Biochemist: The target is a pyridoxamine 5'-phosphate oxidase N-terminal domain-containing protein from Pseudomonadota: MQSQTTYQESEMDEKLIAAIRAIHEPDEWVHFSSIGPDGGPHVTPLMMGIHEKGLLFSFTGKQKKRNLERDPRACVSICKPVIMSHVIVWGKVDIRHDVEAQEMWNGMIMEAFGEERLNQIQRELSLEQTSLGVLKPDRYRIYDID

The starting design is a 63-residue minibinder: MSETTRRAEAAVERAAAEDPSVAIAYAIIVQEEPEDLEEFYRIIDKAIRDGDDVRDLIRILKN

Co-folded model of the target and the binder:
């Protein structure tokens, strides 16, 4: 299967969503990269949700939020060990705290952990601490999937 | 180091000893800025007092 580079001008397309869903489970970490304070790369594993408006991330650690507030560019690598299949997405992250963002965050947590765990987590995390990042893809590459 | 921090740290270390994914999450969290780590312990201590499961909370807070 050939790798693909597709320029996406506005939204998540069906090809990207299908490719991600083929290899990613809601409770699995992906590798998220942002631009650190010295202009160098910052990379950490974190959970990811999939939404029609973009890829969803929860930023409870503040370094990623600081990076993205300074420079919204990000890259995410979605892969599994010992297989060639993966998806790489480049885009810009919009950090949100509004009611819609909270509902999207809840959906992401519900899908990964279930309702009981969501209720416990909501007791322990304030709205400020549950910031939602929405990565809107600029381009992506799909490797060895469909 | 406050009693809150000591209690939370001990609970997190116990959870990490029992669950490799918690251990990985905690290893990442301890690399955060000191103020972020202090907030992490504060949240964990509250969860302990509320009787909530800290393991999945730690995994989320690593984000």

How does it sit?

Structural biologist: All structures and binding effects here are computed, not measured. The binder's second helix lies against target Trp29 and Pro45. Its third and fourth helices meet a stretch where hydrophobic target Phe113, Ile121 and Leu125 mix with charged Arg117, Arg123 and Glu124.

Biochemist: Taking that as the template, what do Arg42→Glu, Asp50→Asn and Asn63→Gln do?

Structural biologist: Arg42 has no steady partner, Asp50 rests against target Glu124, and terminal Asn63 hydrogen-bonds with target Met47, Thr60, Gly61 and Lys64. Predicted binding is weaker, with no reliable placement. The longer glutamine may fit poorly, but the mutations cannot be separated.

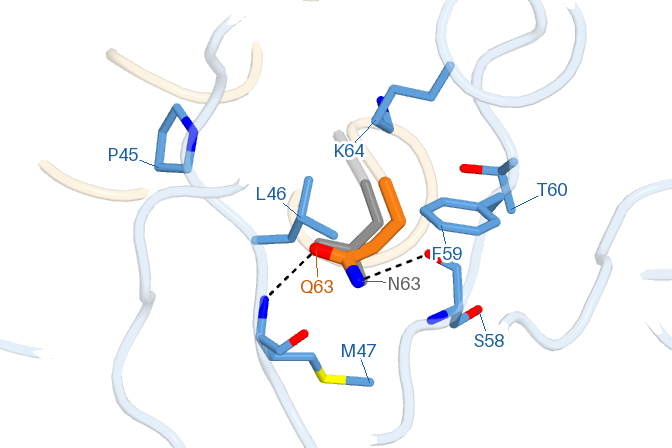
Asn63→Gln near target Leu46, Met47 and Thr60, with the old side chain gray, the new orange and target residues blue. Here and below, any dashes link polar atoms that lie close in one sampled model; the text follows the consensus of the predictions, so the two can differ.

Biochemist: And Asp36→Arg, Ile43→Val and Ala47→Asp?

Structural biologist: Asp36 grazes target Lys62, Ile43 touches target Leu125, and Ala47 meets target Glu124. This mutant has far weaker predicted binding and an uncertain position. Repulsion between the new aspartate and that glutamate is one possibility.

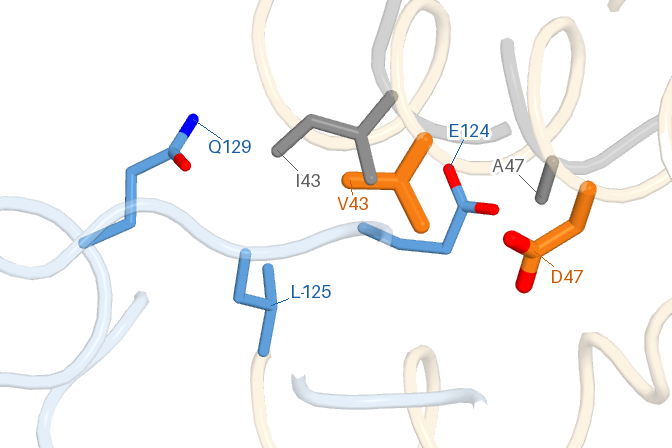
Ala47→Asp and Ile43→Val, overlaid on the template's pose near target Glu124 and Leu125.

Biochemist: What about Ile24→Glu?

Structural biologist: Ile24 leans on target Trp29. Predicted binding becomes stronger, making this the template. Glutamate keeps that contact, while binder Ser21, Glu32 and Glu33 gain contacts with target Trp29, His42 and Gly61, respectively. The benefit may come from the binder settling differently.

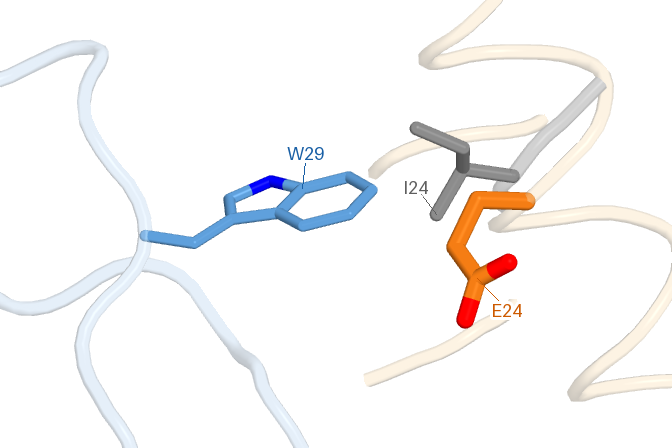
Ile24→Glu beside target Trp29.

Biochemist: How about Glu33→Trp with Asp50→Asn and Asn63→Gln?

Structural biologist: Glu33 hydrogen-bonds to the backbone of target Lys62 and Gln63, Asp50 neighbors target Glu124, and Asn63 holds target Thr60 and Gly61. The result is much weaker predicted binding, without a dependable pose. Tryptophan cannot accept those hydrogen bonds, which may contribute.

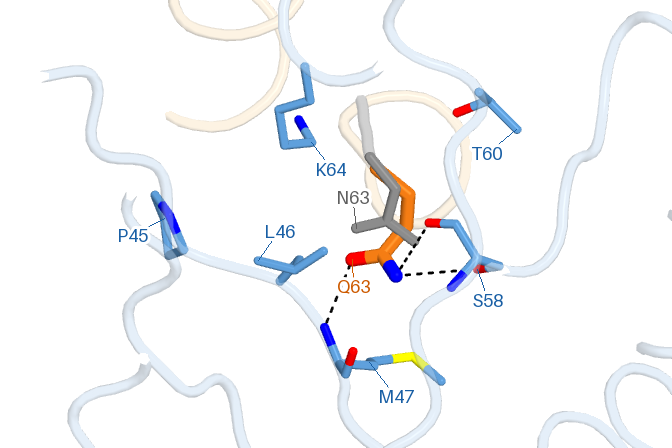
Asn63→Gln near target Leu46, Ser58 and Thr60.

Biochemist: And Ser21→Leu, Ala47→Asn and Asp53→Trp?

Structural biologist: Ser21 touches target Trp29, Ala47 target Glu124, and Asp53 target Arg117 and Gln120. Binding is predicted to be far weaker, and no clear arrangement emerges. All three side chains grow, so crowding is plausible.

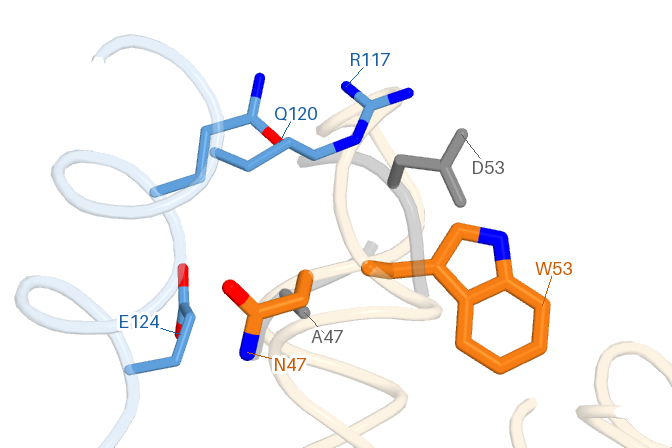
Asp53→Trp and Ala47→Asn, overlaid on the template's pose near target Arg117, Gln120 and Glu124.

Biochemist: What does Asp50→Tyr do alone?

Structural biologist: Asp50 sits near the like charge of target Glu124. Predicted binding comes out weaker. Tyrosine reaches target Arg123, but binder Lys46 loses its salt bridge to target Glu124 and binder Leu61 leaves target Leu125. Those losses may outweigh any relief from repulsion.

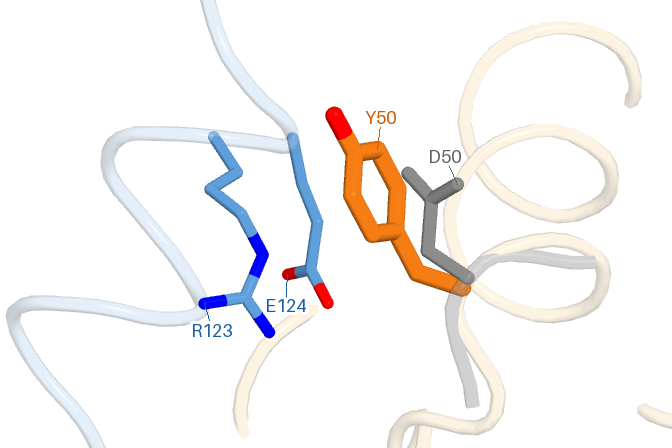
Asp50→Tyr beside target Arg123 and Glu124.

Biochemist: What of Asp36→Glu, Asp56→Ala and Asn63→Arg?

Structural biologist: The aspartates form salt bridges with target Lys62 and Arg117, respectively, and Asn63 nestles against target Leu46. Together the mutations give much weaker predicted binding and no trustworthy pose. Arginine may be too bulky for the terminal site.

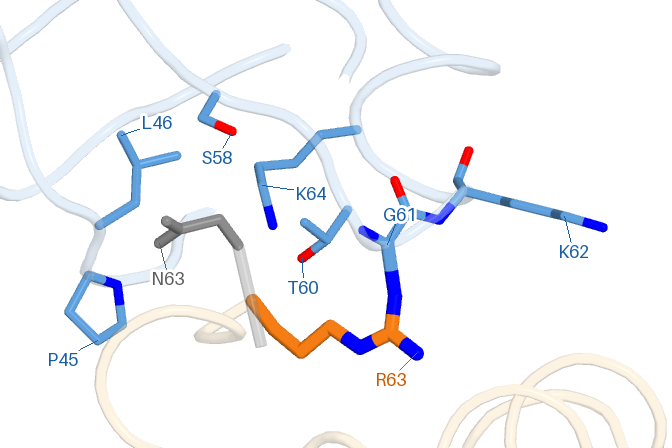
Asn63→Arg among target Leu46, Thr60, Gly61 and Lys64.

Biochemist: And Leu57→Glu?

Structural biologist: Leu57 lies against target Glu124 and Leu125. This mutation alone makes predicted binding far weaker. The placement is unresolved, but a charge probably suits neither the hydrophobic neighbor nor the acidic one.

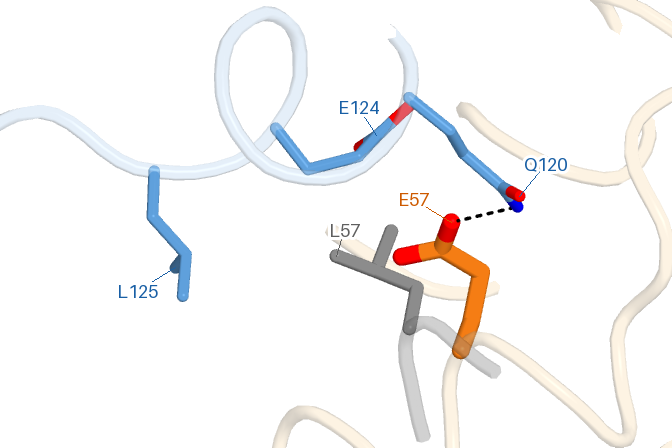
Leu57→Glu near target Gln120, Glu124 and Leu125.

Biochemist: What happens with the binder's Lys62→Met?

Structural biologist: That lysine touches target Trp29 and hydrogen-bonds to the backbone of target Pro45. Predicted binding is stronger, and this mutant becomes the template. Methionine only brushes those residues, so its contacts don't explain the gain. New interactions elsewhere may help: binder Glu24 hydrogen-bonds to target His31, and binder Glu35 pairs with target Arg66.

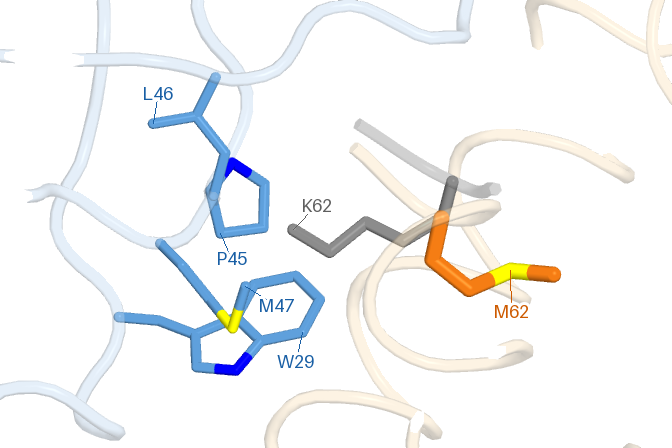
Lys62→Met near target Trp29 and Pro45.

Biochemist: And Asp56→Ile, Arg59→Ile and Leu61→Tyr?

Structural biologist: Asp56 touches target Phe113 and pairs with target Arg117. Arg59 contacts target Asp27, Trp29 and Phe113, and Leu61 meets target Leu125. Stronger predicted binding carries all three into the template. Ile56 sits against target Phe113 and Ile121, Ile59 skims target Trp29, and Tyr61 rests on target Thr60. Hydrophobic packing may repay the lost salt bridge, though no single mutation can take the credit.

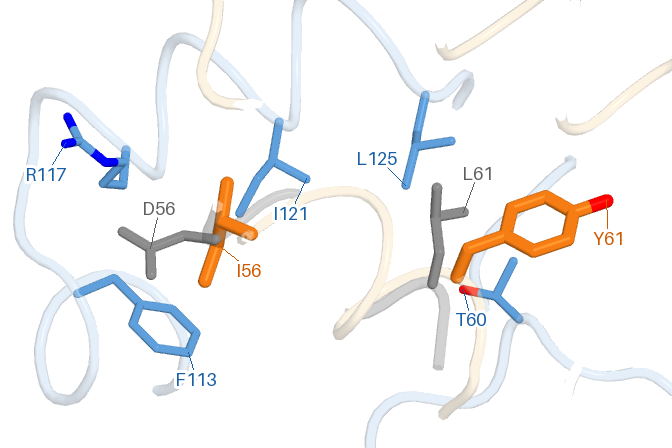
Asp56→Ile and Leu61→Tyr with target Thr60, Phe113, Arg117, Ile121 and Leu125.

Biochemist: How does Asp52→Tyr fare?

Structural biologist: Asp52 touches target Gln120 and Glu124 and forms a salt bridge with target Arg123. Predicted binding is much weaker. Tyrosine contacts all three and hydrogen-bonds to the arginine, suggesting that the charge is what matters.

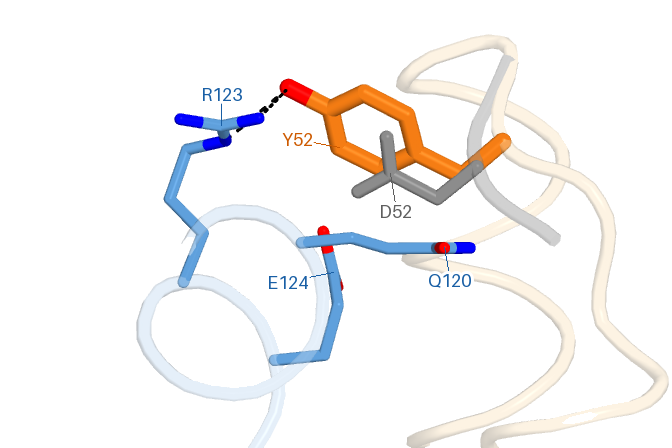
Asp52→Tyr beside target Gln120, Arg123 and Glu124.

Biochemist: And Leu57→His?

Structural biologist: Leu57 now touches target Ile121, Glu124 and Leu125. Histidine leaves predicted binding far weaker. It keeps the first two contacts, but both it and binder Ile43 lose target Leu125. As with glutamate, a polar group seems ill suited here.

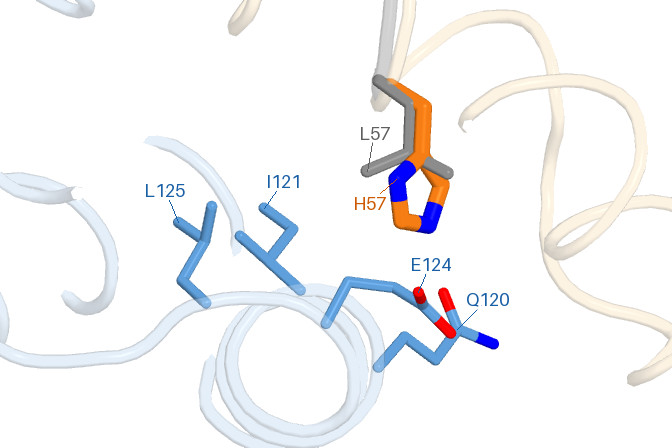
Leu57→His near target Ile121, Glu124 and Leu125.

Biochemist: What about Glu33→Leu, Asp36→Met and Ile56→Pro?

Structural biologist: Glu33 pairs with target Arg66 and Asp36 with target Lys62, while Ile56 covers target Phe113 and Ile121. The prediction is much weaker binding, with no convincing pose. Losing both acids probably hurts, and proline may distort the fourth helix.

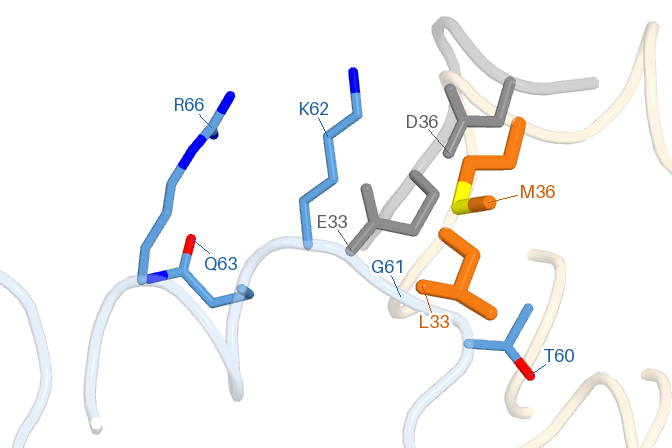
Glu33→Leu and Asp36→Met near target Lys62, Gln63 and Arg66.

Biochemist: And Asp50→Leu?

Structural biologist: Asp50 lies against target Glu124. Predicted binding is far weaker, and the binder cannot be placed reliably. As with tyrosine, removing an apparent charge clash doesn't help, and the contacts don't explain the size of this loss.

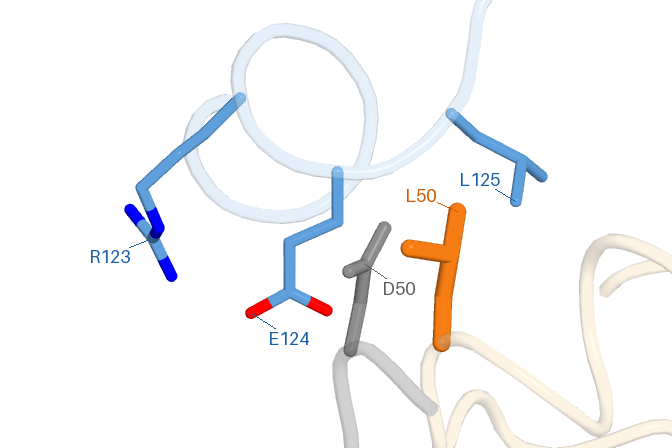
Asp50→Leu near target Arg123, Glu124 and Leu125.

Biochemist: What does Ile43→Ser do?

Structural biologist: Ile43 presses on target Leu125. With serine, predicted binding is weaker. It only grazes target Glu124, Leu125 and Gln129, and is probably too small and polar to cover the leucine.

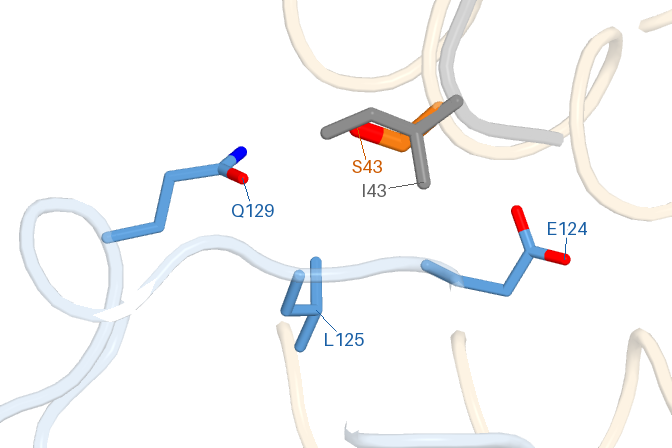
Ile43→Ser near target Glu124, Leu125 and Gln129.

Biochemist: And Glu32→Arg, Met62→Val and Asn63→Tyr?

Structural biologist: Glu32 hydrogen-bonds to target His42, Met62 now lies on target Trp29 and Pro45, and Asn63 pairs backbone to backbone with target Thr60 and Gly61. Much weaker predicted binding follows. Arginine and valine hardly reach the target, while tyrosine meets target Trp29, Leu46 and Met47 without that backbone pairing. The binder's end seems to slip out of its seat.

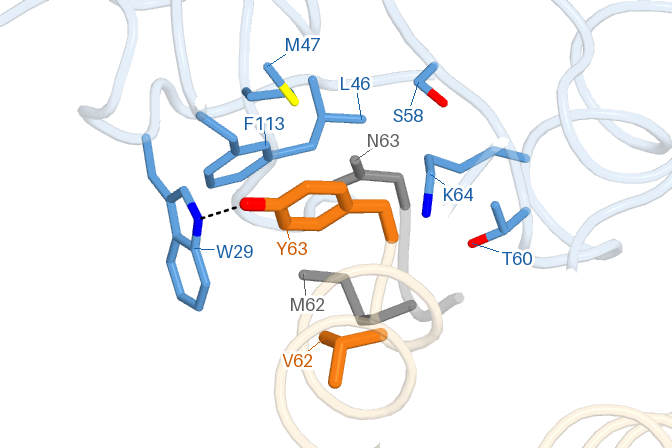
Asn63→Tyr and Met62→Val near target Trp29, Leu46, Met47 and Thr60.

Biochemist: Which design is best overall?

Structural biologist: The one carrying Ile24→Glu, Asp56→Ile, Arg59→Ile, Leu61→Tyr and Lys62→Met, whose predicted binding is far stronger than the starting design's: MSETTRRAEAAVERAAAEDPSVAEAYAIIVQEEPEDLEEFYRIIDKAIRDGDDVRILIIIYMN

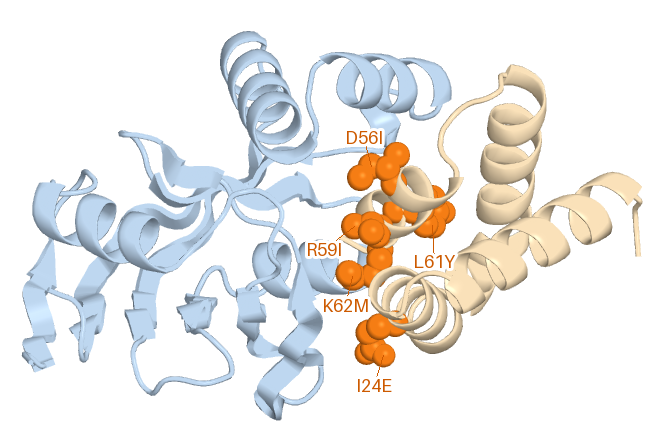
The final complex, with the target pale blue, the binder pale orange and side chains that differ from the start as orange spheres.

Biochemist: So what does this target want from a binder?

Structural biologist: The predictions favor hydrophobic binder residues over target Phe113, Ile121 and Leu125. Single mutations support Leu57 and Ile43, while Ile56 and Ile60 complete the patch. Near target Trp29, the predictions prefer binder Glu24 to isoleucine and Met62 to lysine.

They also favor acids around this patch, most clearly binder Asp52 facing target Arg123, and binder Asp50 despite its acidic neighbor. Support is less direct for binder Glu32, Glu33 and Asp36 facing target His42, Arg66 and Lys62, and for a compact Asn63 bonded to target Thr60 and Gly61, because these change only in combinations.

The predictions disfavor polar residues at binder positions 43 and 57, and bulky neutral replacements at 50 and 52. Enlarging binder Ala47 or Asn63, or putting proline in the fourth helix, is probably also best avoided.